A binding site made of helices offers a long, shallow surface, with small and greasy side chains lying among charged ones. A binder has to cover the nonpolar stretches closely without stranding the charges beside them. Here that problem was posed by a four-helix bundle protein from Clostridium, and the binder was a 64-residue minibinder with two helices.

Target sequence: MIKQINTEDKNYLESIKAEDIVIKDFRKLRAYQLSLELIKKIIVIANKLPKYETYVLKDQIIRASYGVSAQIAEGNGGLYTKREIQFCSTATASLCEVQAWLDICLLNNYITSEEQIQIEKIAIEIKSLLVTYVRGLLQ

Starting binder: MKSERERKAELIEEAMRAFISTVRGIREELRRRGFRSSAAYREALDQIKAARKDFDARVREVLR

Structure prediction before any mutation:
């Protein structure tokens, strides 16, 4: 279903010239590539969780990790700076939730500290790239 | 002065950094307490959920 364009979006589209349009490919973004690696690692640990964690911890951490990739893809695929900012902020929030769920996994001895550190490094790099991306919109 | 777009991006970056710092503090406190009770676990998650709600509201206001 085609999303309706609001007044602010119409004004922005009318203000840009055809030769200035840059079509972005989110698949080339390092943040997106790292988010896919994050998902792979999260799935591995989620499948090792005790059965009684299936419906809260497993569901929440998987959903948050998928959310990161989806938000980066939607943000980068648009021509609208406002939408790019919104999606980056949402992706950052999802990353923080993944990190919190990982802490809980570590605290309950469901994962090793090495597993937590490995995934934590990826999450931190993605957040850094997203903050830098938003800052780049100042240029 | 800065453009509207530049000011909004700056405010969003500030909100993102503040949210990341807040969640880091909640995570550090959970680790420092060093217990695995469901109460401590739920408290940390509730705090993160509240922080996210505040963060989302800040972003929404900036982009309004």
């Amino acid at each position: 279903m085609i999303k309706q364009i609001n007044t602010e979006d119409k004004n922005y589209l009318e203000s840009i010239k055809a030769e200035d349009i840059v079509i972005k490919d989110f698949r080339k973004l390092r943040a997106y590539q790292l988010s896919l690696e994050l998902i792979k690692k999260i799935i591995v640990i989620a499948n090792k969780l005790p059965k009684y964690e299936t419906y809260v911890l497993k569901d929440q951490i998987i959903r948050a990790s998928y959310g990161v990739s989806a938000q980066i893809a939607e943000g980068n695929g648009g021509l609208y700076t406002k939408r790019e900012i919104q999606f980056c902020s949402t992706a950052t929030a999802s990353l923080c939730e993944v990190q919190a769920w990982l802490d809980i996994c570590l605290l309950n001895n469901y994962i090793t500290s090495e597993e937590q550190i490995q995934i934590e490094k990826i999450a931190i790099e993605i957040k850094s790239l997203l903050v830098t991306y938003v800052r780049g919109l100042l240029q | 002065m800065k453009s509207e777009r530049e000011r909004k991006a700056e405010l969003i970056e500030e909100a993102m950094r503040a949210f990341i710092s807040t969640v880091r503090g909640i995570r550090e406190e959970l680790r420092r307490r060093g217990f695995r009770s469901s109460a401590a676990y739920r408290e940390a998650l509730d705090q993160i959920k509240a922080a996210r709600k505040d963060f989302d509201a800040r972003v929404r206001e900036v982009l309004r």

All structures and binding outcomes here were predicted by a model, and none was measured in an experiment. Each step mutated the current lead and was compared with it.

The first step, E10D/M16L/K49R, was computed to be unfavorable. In the binder's first helix, Met16 had rested against the target's Thr92, Leu130, Val131 and Val134, whereas Glu10 only grazed the target's Leu138. Lys49, in the second helix, had no lasting partner. The variant could not be placed reliably on the target. Shorter, branched leucine may have fitted that nonpolar patch less well than flexible methionine.

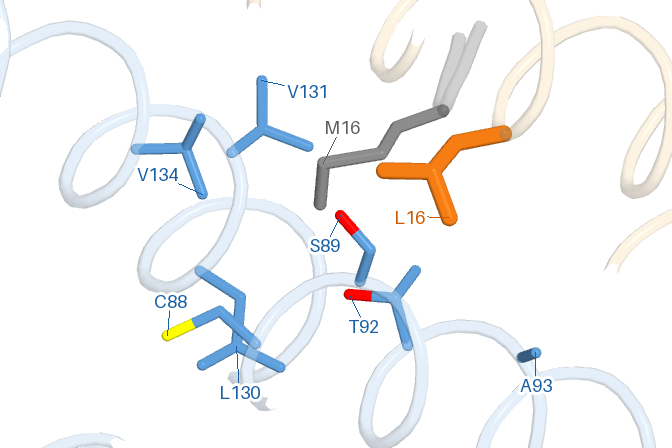
M16L near target Thr92, Leu130, Val131 and Val134, with the old side chain in gray, the new one in orange and target residues in blue. These views use one predicted model apiece and draw its polar contacts as dashes; some don't hold up in repeat predictions, and the text doesn't count them.

D56L/R60D brought a predicted gain and became the current lead. Neither second-helix position had engaged the target steadily before. Now Leu56 lay against the target's Ser89, and Asp60 formed a hydrogen bond with its Gln86, whose amide is a natural donor for a carboxylate. These additions apparently outweighed packing lost by the binder's Arg5 and Glu6.

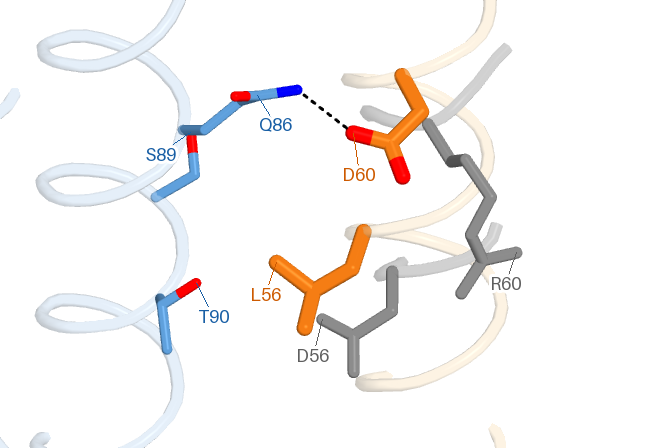
D56L/R60D beside target Gln86, Ser89 and Thr90.

With E6Q/E13A/Y41W, computed binding went down. The binder's Glu13 had touched the target's Val131 and formed a salt bridge with Arg135, while alanine kept only a nonpolar contact with that arginine. Trp41 met the same target residues as the tyrosine, Trp101 and Ile104, and Gln6 stayed peripheral. The missing charge pair was the likeliest cause.

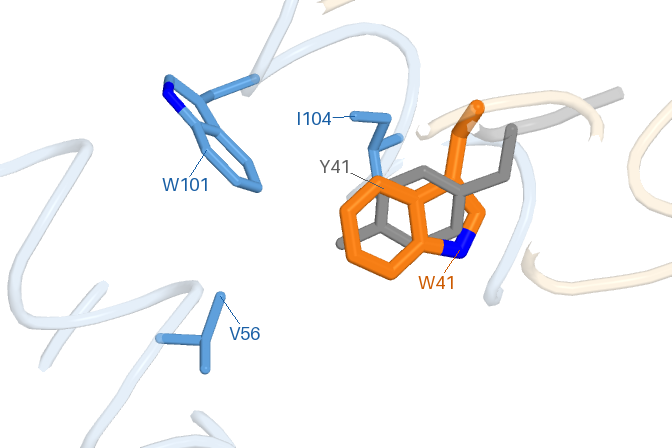
Y41W beside target Val56, Trp101 and Ile104.

R5W/M16P/R52I produced a large predicted loss, and the model found no dependable arrangement for the complex. The mutations replaced the binder's Arg5 against target Leu138, Met16 on its nonpolar patch, and Arg52 in a salt bridge with target Glu97. Proline lacks the backbone NH that a helix needs, so it may also have distorted the first helix.

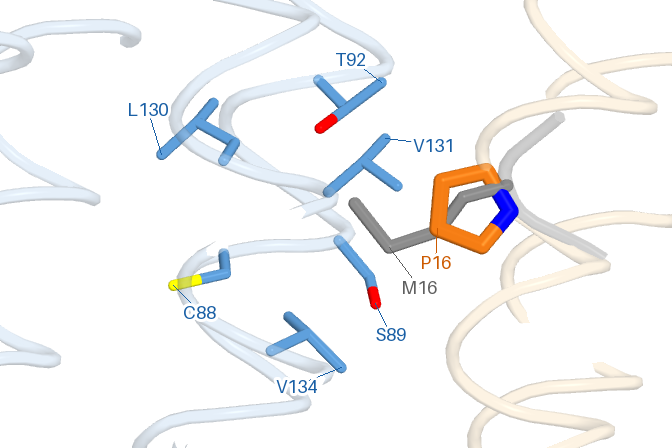
M16P, laid onto the earlier design's pose, near target Thr92, Leu130, Val131 and Val134.

The next step, E10D/R31V/R52K, was computed to be favorable and took over as the current lead. Asp10 formed a salt bridge with the target's Arg135, which Glu10 had merely brushed. Val31 exchanged a salt bridge to target Asp103 for simple packing against it. Lys52 preserved both of arginine's roles, lying on target Ala93 and pairing with Glu97. The gain could not be assigned to one mutation, but E10D now looked less likely to have caused the first step's loss.

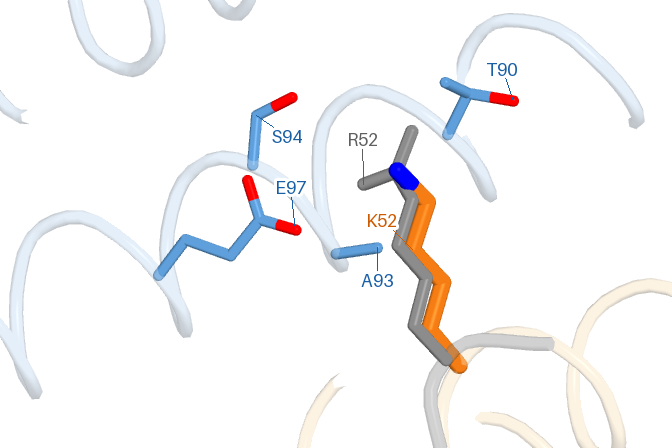
R52K beside target Thr90, Ala93, Ser94 and Glu97.

Computed binding fell sharply with I20Q/Y41F/L56F. The binder's Ile20 had touched target Thr92 and Lys127, and polar glutamine kept only Lys127. Phe41 reached the target's Trp101 as well as Ile104 but lacked the hydroxyl that had bonded to Asn108. Phe56 spread from target Ser89 onto Thr90 and Ala93, while the binder's Leu30 and Val59 lost their contacts. The larger ring may have shifted the helices, so that wider contact at one position cost packing elsewhere.

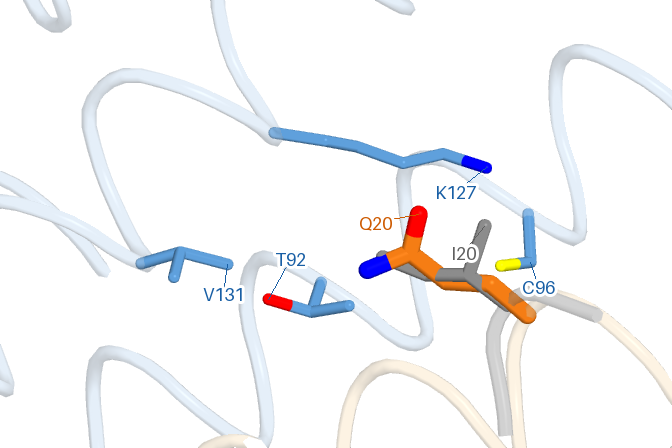
I20Q near target Thr92, Cys96, Lys127 and Val131.

A9G/F19M was computed to be strongly unfavorable, leaving the binder's position uncertain. In the first helix, Ala9 had touched the target's Leu138, and Phe19 had covered Thr92, Ala93 and Cys96. Such small target side chains leave room for a broad ring, which methionine might not fill. Glycine can also loosen a helix, so this step alone could not separate the two.

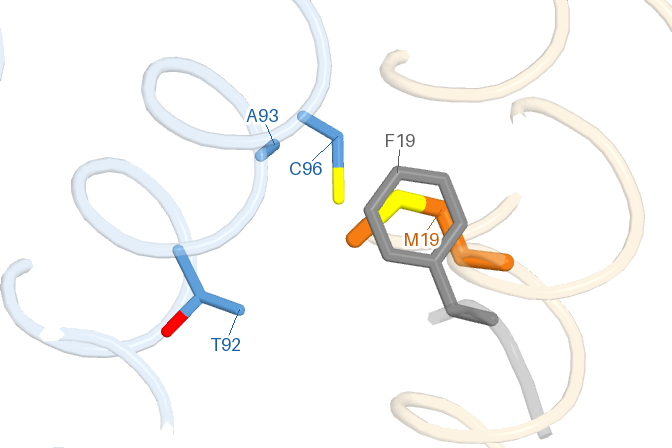
F19M over target Thr92, Ala93 and Cys96.

F19D/K52I gave a large predicted loss, again without a reliable placement. Aspartate put a charge where the binder's Phe19 had covered a largely nonpolar surface, and isoleucine removed the charge that had paired with target Glu97. Both mutations plausibly mismatched the chemistry facing them.

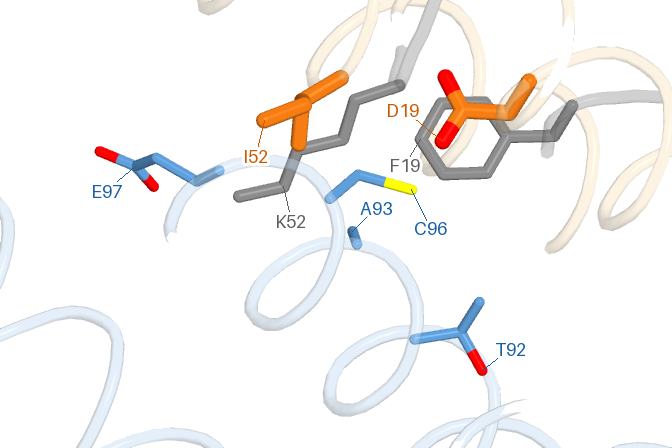
F19D/K52I near target Thr92, Ala93, Cys96 and Glu97.

With A9G/Y41W, computed binding went up, and this variant became the current lead. Gly9 kept only a faint contact with target Leu138. Trp41 gave up tyrosine's hydrogen bond to target Asn108 but lay against both Trp101 and Ile104, where tyrosine had most recently packed only on Ile104. The broad indole probably suited this hydrophobic patch. Both mutations had appeared in losing variants, and their success here pointed suspicion at their former companions, F19M and E6Q/E13A.

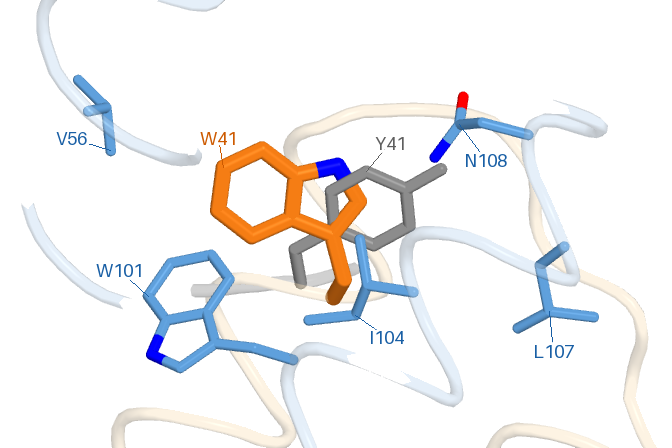
Y41W among target Val56, Trp101, Ile104, Leu107 and Asn108.

E6S/L45Y led to a predicted loss. The binder's Leu45 had sat against target Trp101 and Ile104, but tyrosine made no lasting contact, perhaps because its rigid ring could not fit there. Ser6 gained a backbone hydrogen bond with target Arg135, and the binder's Leu30 and Trp41 picked up target Ile104 and Val56, respectively. These additions evidently did not compensate.

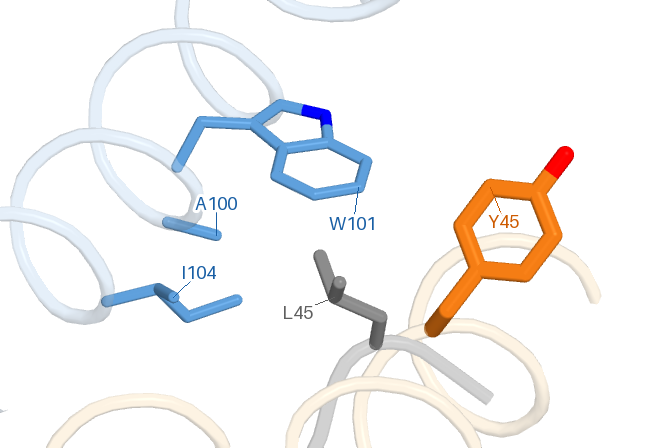
L45Y near target Ala100, Trp101 and Ile104.

V23A/R24D/K49R left computed binding essentially unchanged, and the current lead was kept. Ala23 still touched target Cys96, and Asp24 came only marginally into contact with Lys127. Arg49 formed a hydrogen bond with target Gln60 and a salt bridge with Glu97, but the binder's Lys52 lost its own bridge to that glutamate. The new charge pair seemed to replace the old one and add little.

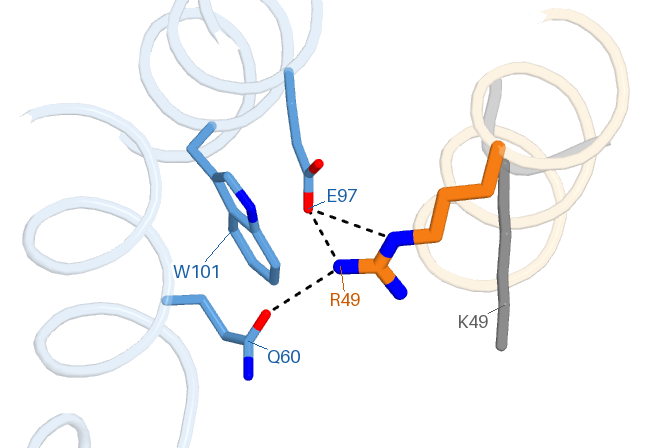
K49R beside target Gln60, Glu97 and Trp101.

S38M/L45V was computed to be very unfavorable. Met38, like the serine before it, found no steady partner. Val45 retained target Trp101 but no longer reached Ile104, although the binder's Trp41 gained target Val56. Valine is shorter than leucine and less suited to a helix. Together with the tyrosine result, this suggested that position 45 needed a closely matched size and shape.

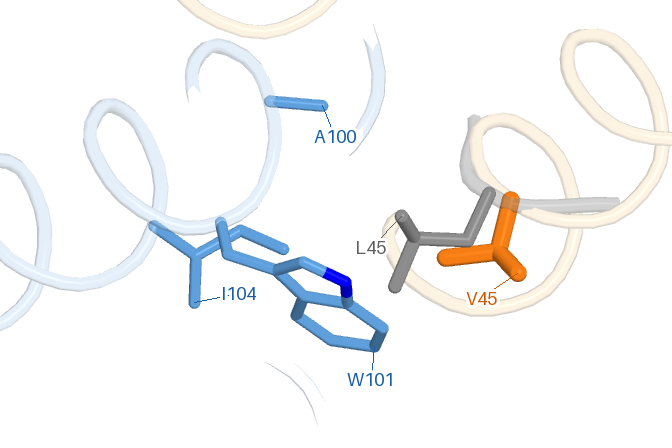
L45V near target Ala100, Trp101 and Ile104.

For K8Q/R27S/R64Y the predicted loss was large, and no trustworthy complex emerged. The binder's Lys8 had been marginal and its terminal Arg64 unengaged. Arg27, however, had stretched along target Gln99 and Ala100 and formed salt bridges with Asp103 and Glu120. Serine offered neither that reach nor the charge, making R27S the probable cause.

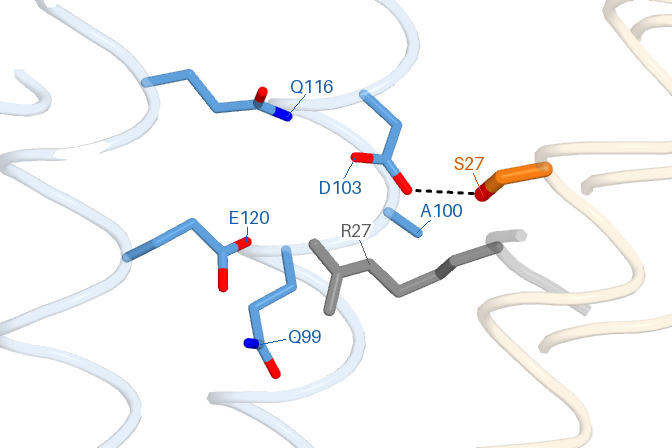
R27S near target Gln99, Ala100, Asp103, Gln116 and Glu120.

R17F/R27H/D60S also drove computed binding far down, with the binder's placement unresolved. Arg17 had only skimmed target Val131, while Asp60 had supplied the hydrogen bond to Gln86. Histidine is shorter than arginine and mostly neutral, so it was a poor candidate to pair with the target's two acids. This supported the importance of Arg27, though the other mutations may have contributed.

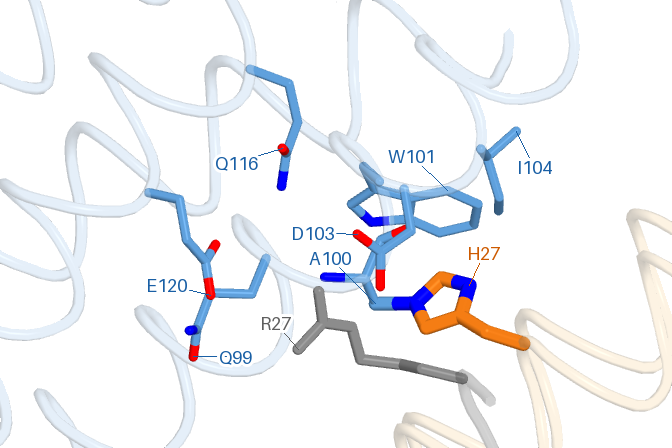
R27H near target Gln99, Ala100, Asp103 and Glu120.

V23A/S38M was computed to be unfavorable. Ala23 kept target Cys96, and this time Met38 settled against target Val56, Trp101 and Ile104, while the binder's loop residue Arg36 engaged Leu107 and Asn108. In exchange, the binder lost the contacts of Leu30 with Leu107 and Leu45 with Ile104, along with the Lys52 salt bridge. The new interactions appeared to displace more useful ones.

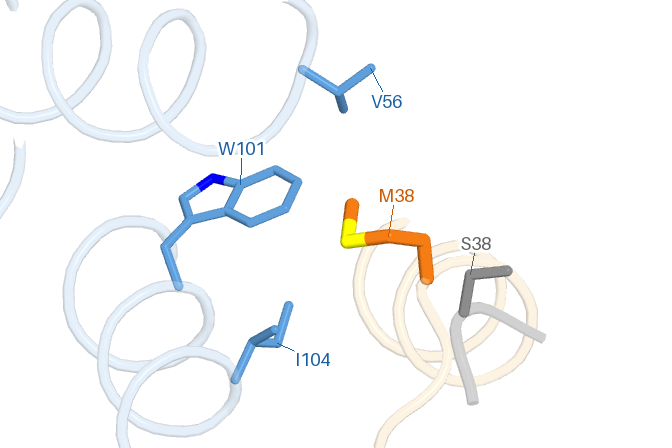
S38M beside target Val56, Trp101 and Ile104.

E6Q/M16L resulted in a large predicted loss and no well-defined complex. The binder's Glu6 had hardly contacted target Leu138, whereas Met16 had lain against Leu130, Val131 and Val134. Every variant lacking Met16 had now lost its placement, which suggested that its long, unbranched chain mattered, although it was never changed alone.

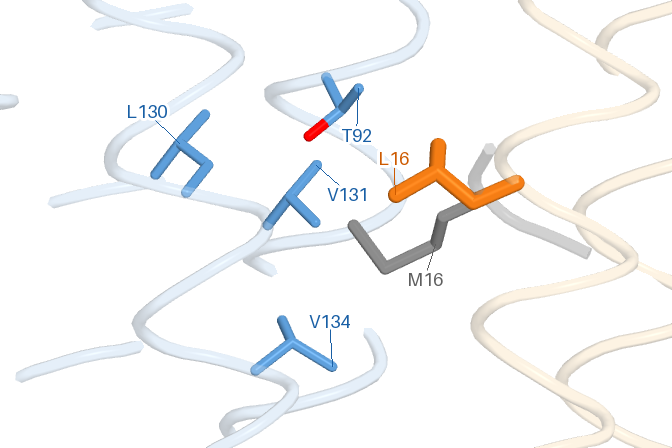
M16L near target Thr92, Leu130, Val131 and Val134.

The best design was therefore the lead established by A9G/Y41W, carrying A9G/E10D/R31V/Y41W/R52K/D56L/R60D relative to the start. Its predicted binding was far better than the starting binder's, and its interface was modelled with confidence.

Final binder: MKSERERKGDLIEEAMRAFISTVRGIREELVRRGFRSSAAWREALDQIKAAKKDFLARVDEVLR

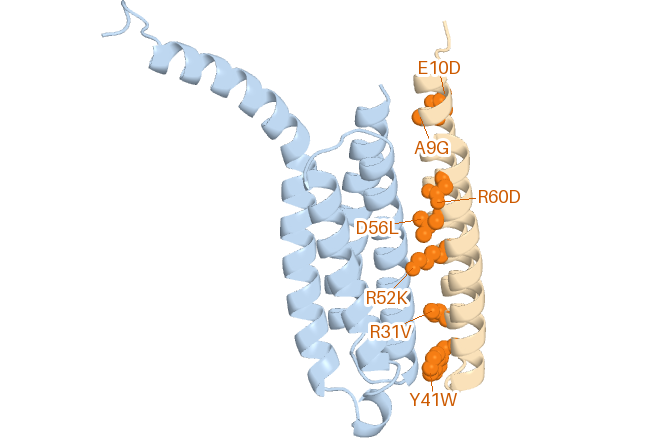
The whole final complex, with the target in pale blue, the binder in pale orange and the side chains that differ from the start as orange spheres.

Because mutations came in groups, the preferences of single positions remained inferences. On the binder's first helix, the predictions favored flexible Met16 against target Leu130, Val131 and Val134, aromatic Phe19 over Thr92, Ala93 and Cys96, and nonpolar Ile20 beside it. On the second helix, they favored a broad ring and a leucine, Trp41 and Leu45, against target Trp101 and Ile104, and Leu56 against Ser89.

Around that packing, they favored complementary polar groups: the binder's Glu13 for target Arg135, long and cationic Arg27 for Asp103 and Glu120, a positive side chain such as Lys52 for Glu97, and Asp60 for Gln86. They argued against proline within a helix, polar or charged residues at positions 19 and 20, leucine at 16, tyrosine or valine at 45, and short, uncharged replacements at 27. Added contacts brought no predicted benefit in the variants where they displaced this established packing and charge pairing.